The target is a lipocalin-like domain-containing protein from Duganella.

Target sequence: MRQLKLLLPWLLCATAGHASACAINEQDLLQSWSRSKGGDFEEFKLAREGGVRSFSSFLDHRLEMTGSWTFTKCLLHVANGSNAKLSVDYKVVSLDKGVLTLQDRDSGETSVYKRLR

Starting nanobody, numbered sequentially along its chain: QVKLEESGGGLVQAGGSLRLSCAASERTGSTYSMAWFRQAPGAEREFVAVIWWSSGRTYYADSVKGRFTISRDNAKVTVYLQMNNLKREDTAVYFCAVSRNRLLVDPSSGSYYWGQGTQVTVSS

Predicted complex (target, then binder):
Amino acid sequence: MRQLKLLLPWLLCATAGHASACAINEQDLLQSWSRSKGGDFEEFKLAREGGVRSFSSFLDHRLEMTGSWTFTKCLLHVANGSNAKLSVDYKVVSLDKGVLTLQDRDSGETSVYKRLR
Amino acid sequence: QVKLEESGGGLVQAGGSLRLSCAASERTGSTYSMAWFRQAPGAEREFVAVIWWSSGRTYYADSVKGRFTISRDNAKVTVYLQMNNLKREDTAVYFCAVSRNRLLVDPSSGSYYWGQGTQVTVSS
Repeated sequence: MRQLKLLLPWLLCATAGHASACAINEQDLLQSWSRSKGGDFEEFKLAREGGVRSFSSFLDHRLEMTGSWTFTKCLLHVANGSNAKLSVDYKVVSLDKGVLTLQDRDSGETSVYKRLR
Repeated sequence: QVKLEESGGGLVQAGGSLRLSCAASERTGSTYSMAWFRQAPGAEREFVAVIWWSSGRTYYADSVKGRFTISRDNAKVTVYLQMNNLKREDTAVYFCAVSRNRLLVDPSSGSYYWGQGTQVTVSS
């Protein structure tokens, strides 16, 4: 009696360049975020209420801008409320323990924000 | 506080060209964009053009799009406004501005440090 060896190599068909996995939950972005630099206190808020994603930014506690945002596959898109062509795309590089790291997609410049308590 | 030194204003005939310059004494820790605004006699100050420093991205008011070009010198903290095909309605005091809010600039409502202005007069 000879044993039949069934060796079937798995042929993995690699599909390149599609969706990137994002470990960051949109829910965890729904906070106020702040940064102190050069004597200025910068703040922005991401909110979602009734399916509406609203953005607001502040400098030294004064409102600077309002707008909208979307978040898909770790890309945070922020648009001016009066002119949606005025927009910025950020890669959300990391969010851990109340520290949010954003990378401007155009310049590659990174910025670090802390959750505002 | 940053100091802004504007230059290049003057009298020019309609259809002509003029180049404005604005040098900042230093890049502040909160500075991210530089812009041009203008104010005609009896009017409110209006946005003309902005350049985001790190990316080099630009945005223009509709009234100047295609005629004006904003640019920067990366080695200096200096911005330029090239004004071509000038019209009488371009007559104004032109102000250089440096943004205070780094990531979230709205050209129409952002906080800025302002220069003293340079007069541009377009004659017929």

All structures and effects on binding described here are computed predictions, not laboratory measurements.

## Variant 1

We begin with N101→D/L103→S, which is predicted to bind much more weakly than the starting design, our first reference. In that reference, L103 in the binder's CDR3 loop rests against the target's Y90 and Y113, while binder N101 grazes a patch that includes E42 and E64. The variant cannot be placed reliably on the target. Losing a hydrophobic contact and bringing an acid near two glutamates could each contribute.

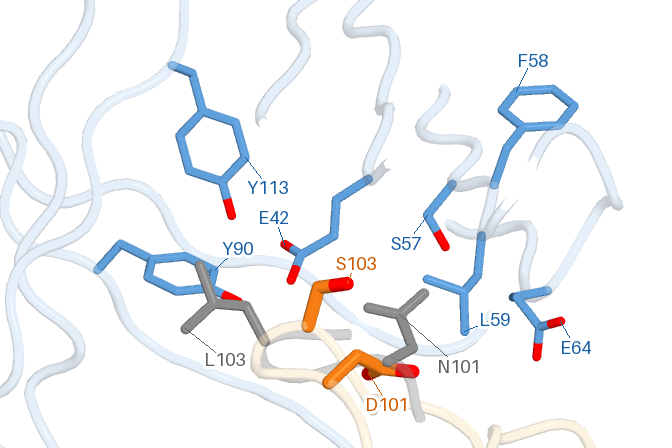
N101→D/L103→S near target E42, E64, Y90 and Y113, with old side chains gray, new ones orange and target residues blue. Dashes in these pictures mark polar contacts in a single prediction; some don't hold up in repeat predictions, and the text doesn't count them.

## Variant 2

W52→R/R102→Q is predicted to bind more tightly, and it becomes the reference. In CDR2, W52 has no stable partner, whereas arginine lies against target V88 and forms a salt bridge with target D104. In CDR3, R102 sits close to the target's R35, another positive charge. Glutamine removes that pairing, contacts target K37 and E42, and makes a backbone hydrogen bond to E42. Both mutations plausibly improve the local match of charges, though we cannot divide the credit.

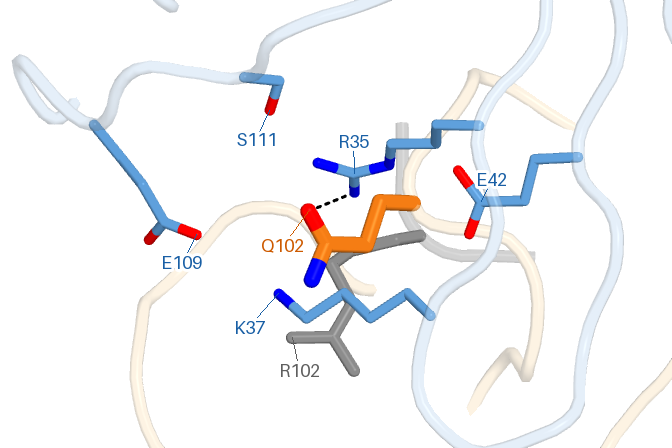
R102→Q beside the target's R35, K37 and E42.

## Variant 3

With S55→D/L104→I/S111→R, we get a far poorer predicted binder and no dependable model of the complex. The reference suggests what might be disturbed. Binder S55 touches target D106, an awkward neighbor for aspartate. Binder L104 nestles among target M65, A79, L86 and S87, where isoleucine's branching may fit differently, and binder S111 hydrogen-bonds to target E64.

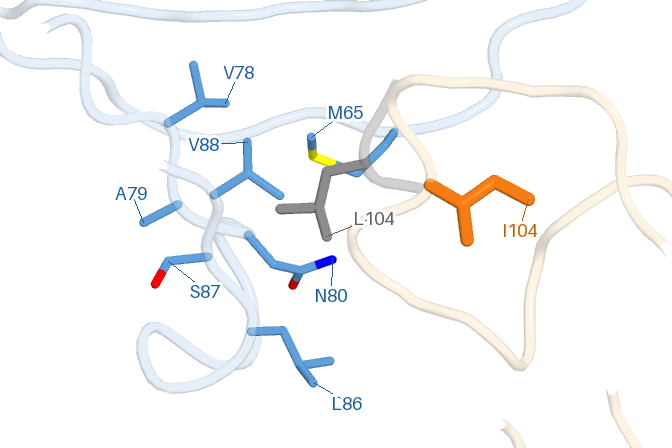
L104→I among target M65, V78, A79, L86 and V88.

## Variant 4

S54→L/S55→D/R57→L, all in CDR2, scores far below the reference. Before the mutations, binder S54 hydrogen-bonds to target D104, and binder R57 bonds to target S87 and pairs with D89. Leucine side chains can do none of this, and aspartate again replaces the serine beside target D106. The variant's placement is uncertain, so these explanations rest on the old contacts alone.

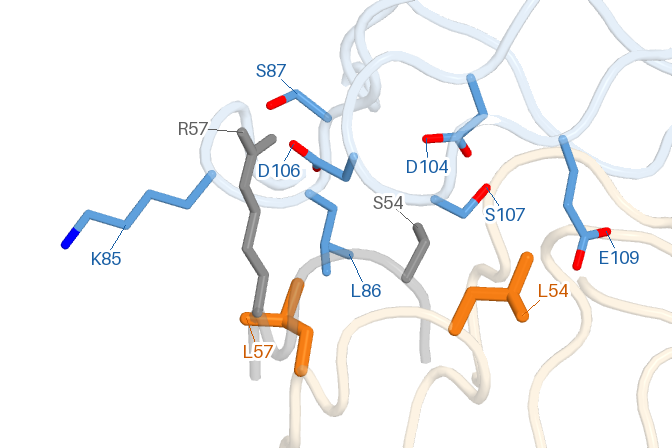
S54→L/R57→L with target L86, S87, D104 and D106.

## Variant 5

N101→S/S108→E is predicted to be helpful, and we carry both mutations forward. Binder N101 leans on target E42 and hydrogen-bonds to the backbone of target F58; the shorter serine bonds directly to E42. Binder position 108 has no lasting contact before or after. The new hydrogen bond is a tempting explanation, but the serine is not tested by itself.

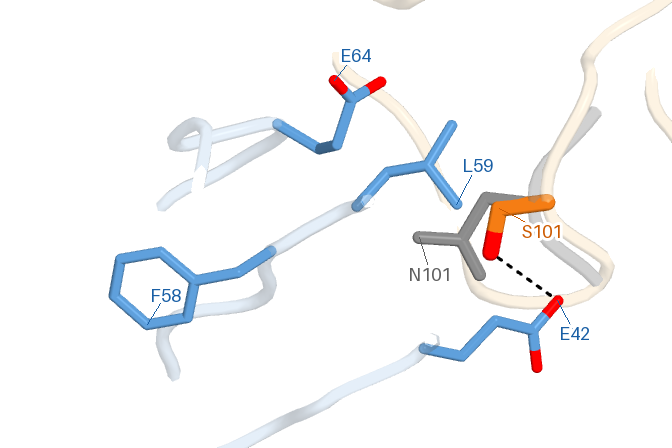
N101→S next to target E42, F58, L59 and E64.

## Variant 6

Next comes G29→V/S101→R, which is predicted to bind much more weakly. Arginine looks attractive locally, trading serine's hydrogen bond for salt bridges with target E42 and E64. Yet the binder shifts: its T31 leaves target D104 and E109, and its R52 leaves target V88. In CDR1, V29 finds no steady partner. Accommodating the long arginine may cost more elsewhere than its salt bridges return.

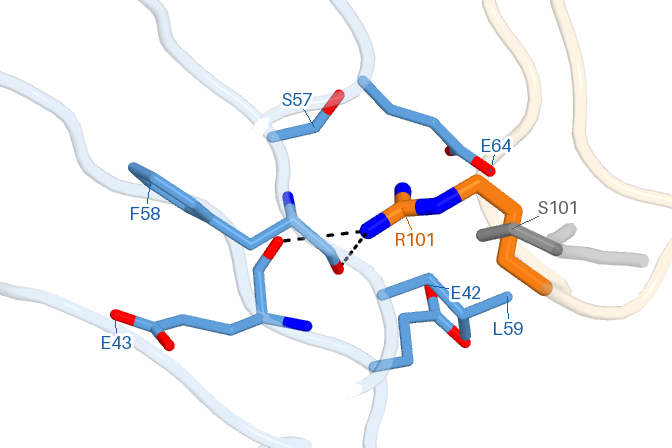
S101→R with target E42, E43, F58 and E64.

## Variant 7

R57→V/V105→I/Y113→W scores above the reference and takes its place. By this stage binder R57 only skims the target, and valine instead settles against target L86, a sensible hydrophobic pairing. Binder positions 105 and 113 remain marginal contacts. Meanwhile, binder L104 gains contact with target V78 and a backbone hydrogen bond to target S57. The three mutations together may seat the loops better.

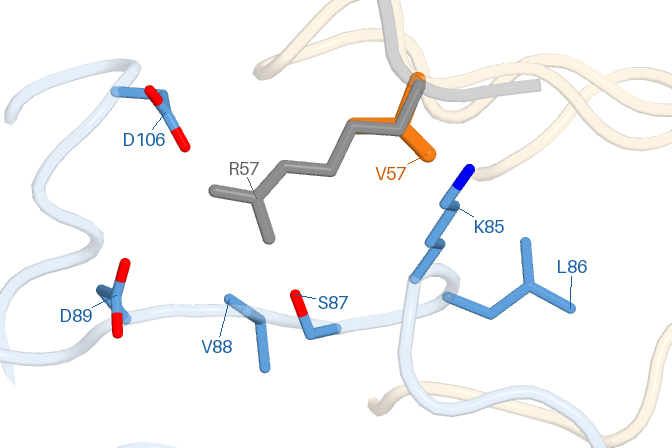
R57→V near target K85, L86, S87 and D89.

## Variant 8

The combination S30→G/S101→A/D106→E is predicted to be very harmful. Binder S30 gives up hydrogen bonds to target S107 and E109, and alanine at 101 lacks the hydroxyl that engages target E42. Glutamate at binder position 106 still touches target M65, but the backbone-to-backbone bond with target E64 disappears. With hydrogen bonds lost at all three sites, we cannot single out one cause.

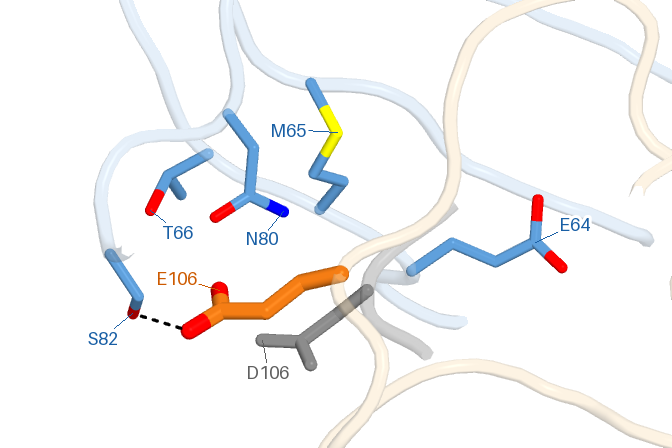
The binder's D106→E beside target E64, M65 and N80.

## Variant 9

S54→Y/L104→M/I105→L is a much poorer predicted binder. Tyrosine gains contact with target D106 and S107, methionine keeps most of leucine's neighbors and its backbone bond to target S57, and position 105 stays peripheral. Binder T31 does lose target E109, but other contacts appear. The contacts do not readily explain a drop this large.

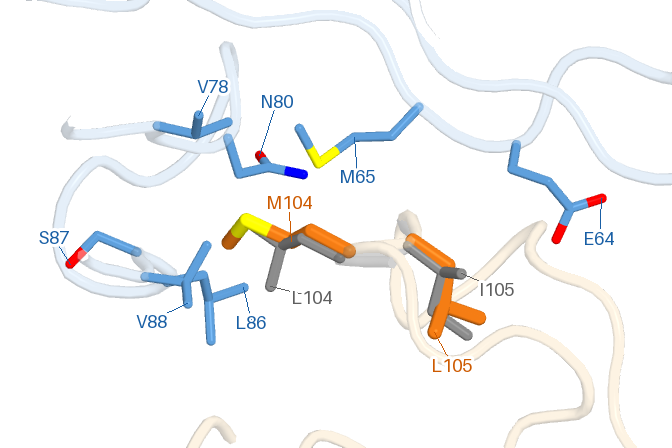
L104→M/I105→L with target M65, V78, N80, L86 and V88.

## Variant 10

For S55→L/L104→K, the prediction is much weaker binding. Leucine at 55 touches target D106, as serine does. The conspicuous change is at binder position 104, where leucine sits among target M65, V78, A79, L86, S87 and V88. Lysine abandons that patch and merely brushes target E64, while the binder shifts and sheds CDR2 contacts. A charged side chain is probably unwelcome on such a nonpolar surface.

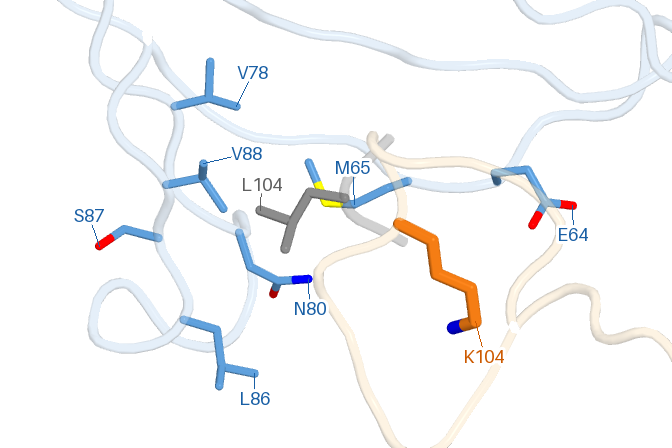
L104→K and target E64, M65, V78, L86 and V88.

## Variant 11

G110→K/S111→Y scores far below the reference. These two small CDR3 residues lie by target E64, which binder S111 holds through both backbone and side-chain hydrogen bonds. With the larger pair, no reliable binding arrangement emerges. Crowding, loss of the serine's bonds or loss of glycine's flexibility could be responsible.

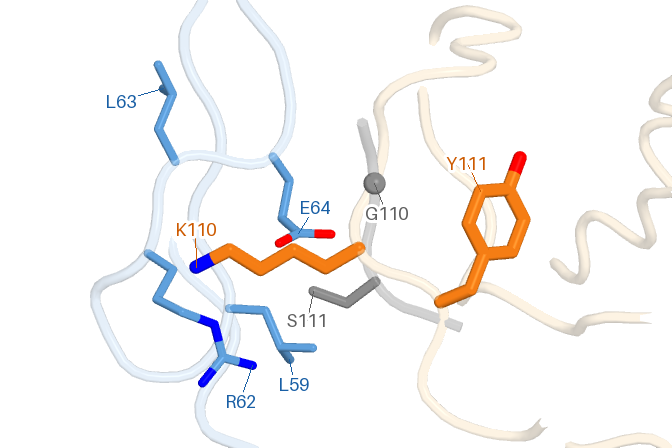
G110→K/S111→Y, laid onto the reference pose, near target L59, R62 and E64.

## Variant 12

L103→F/S111→E is predicted to bind far more weakly. Phenylalanine keeps leucine's contacts with target F44 and Y113 and adds F55 and Y90. Glutamate exchanges the hydrogen bonds to target E64 for a salt bridge with target R62. However, binder S101 and Q102 lose their bonds to target E42, and binder L104 loses its bond to target S57. The added contacts apparently fail to repay the disruption along CDR3.

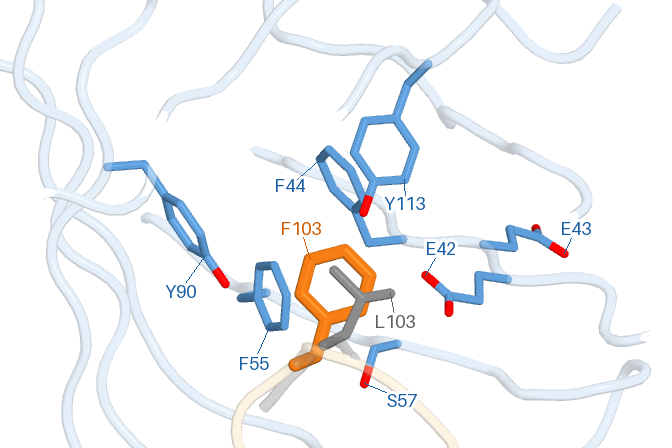
L103→F among target F44, F55, Y90 and Y113.

## Variant 13

R52→W/I105→V restores two starting residues and is predicted to be harmful. Tryptophan again finds no stable partner, so the salt bridge with target D104 and the contact with V88 vanish. Binder T31 and V57 lose contacts too. Position 105 hardly meets the target with either side chain, which points toward a role for R52 without isolating it.

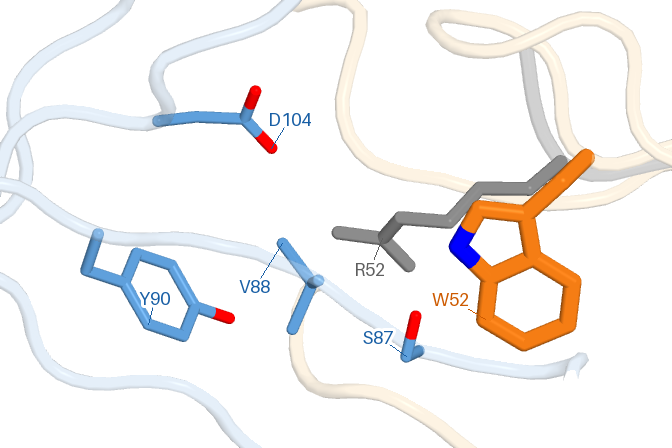
R52→W near target V88, Y90 and D104.

## Variant 14

Introducing L103→Q/G110→R gives a far poorer predicted binder. Glutamine leaves the target's aromatic F44 and Y113 for E42 and the backbone of F58, while the new arginine makes no steady contact. The bonds from binder S101 to target E42 and from binder L104 to target S57 also go. Leucine at 103 may help hold the loop in register, although replacing the glycine could disturb it as well.

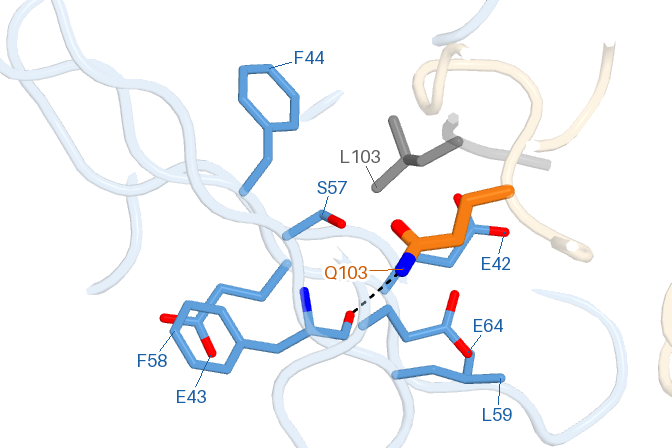
L103→Q beside target E42, F44 and F58.

## Variant 15

G29→L/Y59→F/S111→V scores below the reference. Leucine at 29 has no lasting partner, and phenylalanine preserves tyrosine's contacts with target N83 and L86. Valine rests on target L59 but makes neither of serine's bonds to target E64. Binder S30 and S101 also lose hydrogen bonds, so the cost may be spread over CDR1 and CDR3.

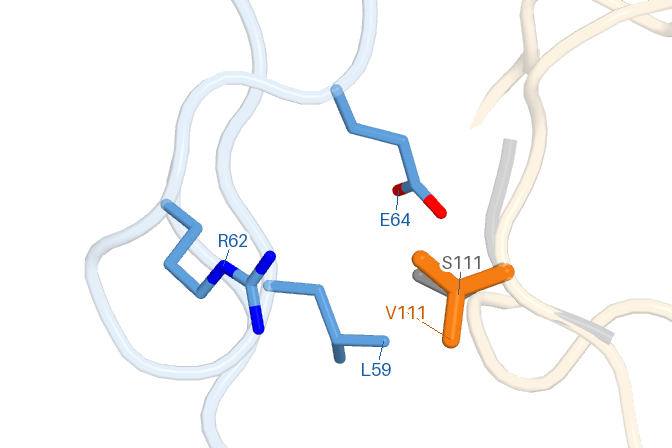
S111→V with target L59, R62 and E64.

## Variant 16

We turn to S55→I/S111→P, which is predicted to be very harmful. The complex is too uncertain for us to read new contacts. Proline has neither a hydroxyl nor a backbone NH, so it is unlikely to reproduce serine's hold on target E64. Isoleucine also puts nonpolar bulk where binder S55 meets target D106.

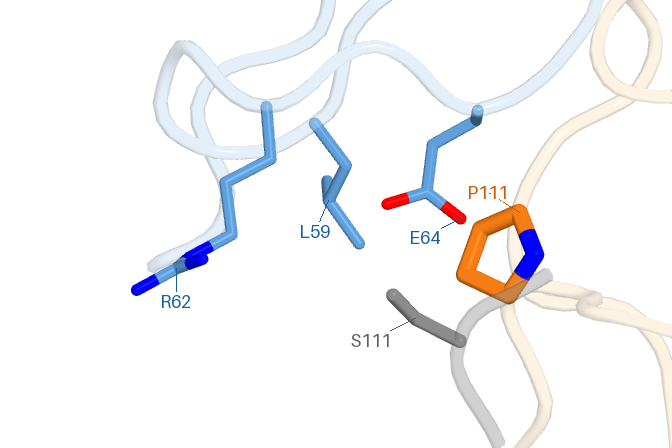
S111→P near target L59, R62 and E64.

## Variant 17

D106→E/S111→A is predicted to bind much more weakly. Alanine retains the backbone bond to target E64 but loses the side-chain one. Binder E106 reaches target N80, giving up the backbone pairing with E64 and the contact with M65. Both mutations are chemically modest, yet each removes a bond to the same target residue, suggesting that the geometry here has little tolerance.

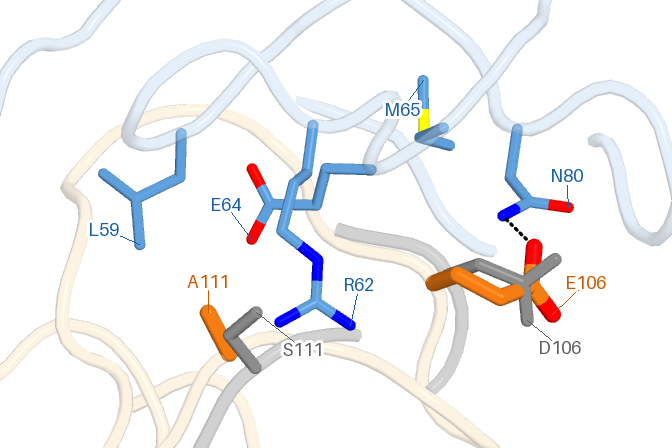
The binder's D106→E/S111→A around target E64, M65 and N80.

## Variant 18

S30→D/R100→H/S111→G scores far below the reference. Aspartate swaps serine's hydrogen bonds for a salt bridge with target K37. Histidine, shorter than arginine and mostly neutral, loses the salt bridges to target D40 and D60, and glycine lets go of target E64. One new charge pair seems insufficient to cover these losses.

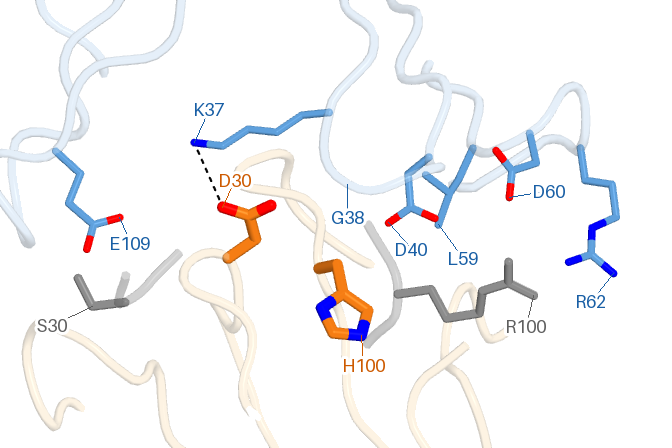
S30→D/R100→H with target K37, D40, D60 and E109.

## What this target asks of a binder

The best design is variant 7, which is predicted to bind far more tightly than the start and carries W52→R/R57→V/N101→S/R102→Q/V105→I/S108→E/Y113→W.

Its sequence: QVKLEESGGGLVQAGGSLRLSCAASERTGSTYSMAWFRQAPGAEREFVAVIRWSSGVTYYADSVKGRFTISRDNAKVTVYLQMNNLKREDTAVYFCAVSRSQLLIDPESGSYWWGQGTQVTVSS

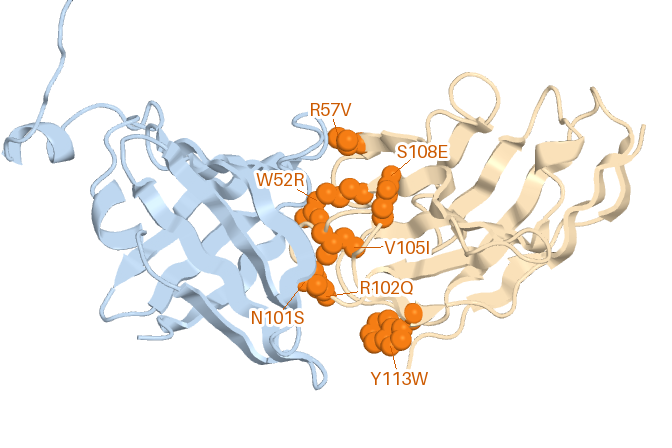
The final complex, with the target pale blue, the binder pale orange and side chains that differ from the start as orange spheres.

Because every variant combines mutations, preferences at single positions remain inferences. The predictions favor a CDR3 with two leucines at its center: L103 against target F44 and Y113, and L104 in the patch around target M65, V78, L86 and V88. Around them, they favor closely fitted polar groups. Binder R100 bridges target D40 and D60, the small S101 and neutral Q102 hydrogen-bond to target E42, and binder D106 and S111 hold target E64.

In CDR2, the favored arrangement has arginine at 52 facing target D104, with valine at 57 and an aromatic ring at 59 against target L86. In CDR1, the small polar S30 and T31 meet the region around target E109.

The predictions argue against a positive charge at binder position 102, near target R35, an acid at 55, near target D106, and polar replacements for the two leucines. Every variant that replaces binder L103, L104 or S111 scores below its reference, even when the substitution looks conservative. Above all, the predictions favor keeping CDR3's hydrogen bonds and hydrophobic fit intact over adding bulk or salt bridges at their expense.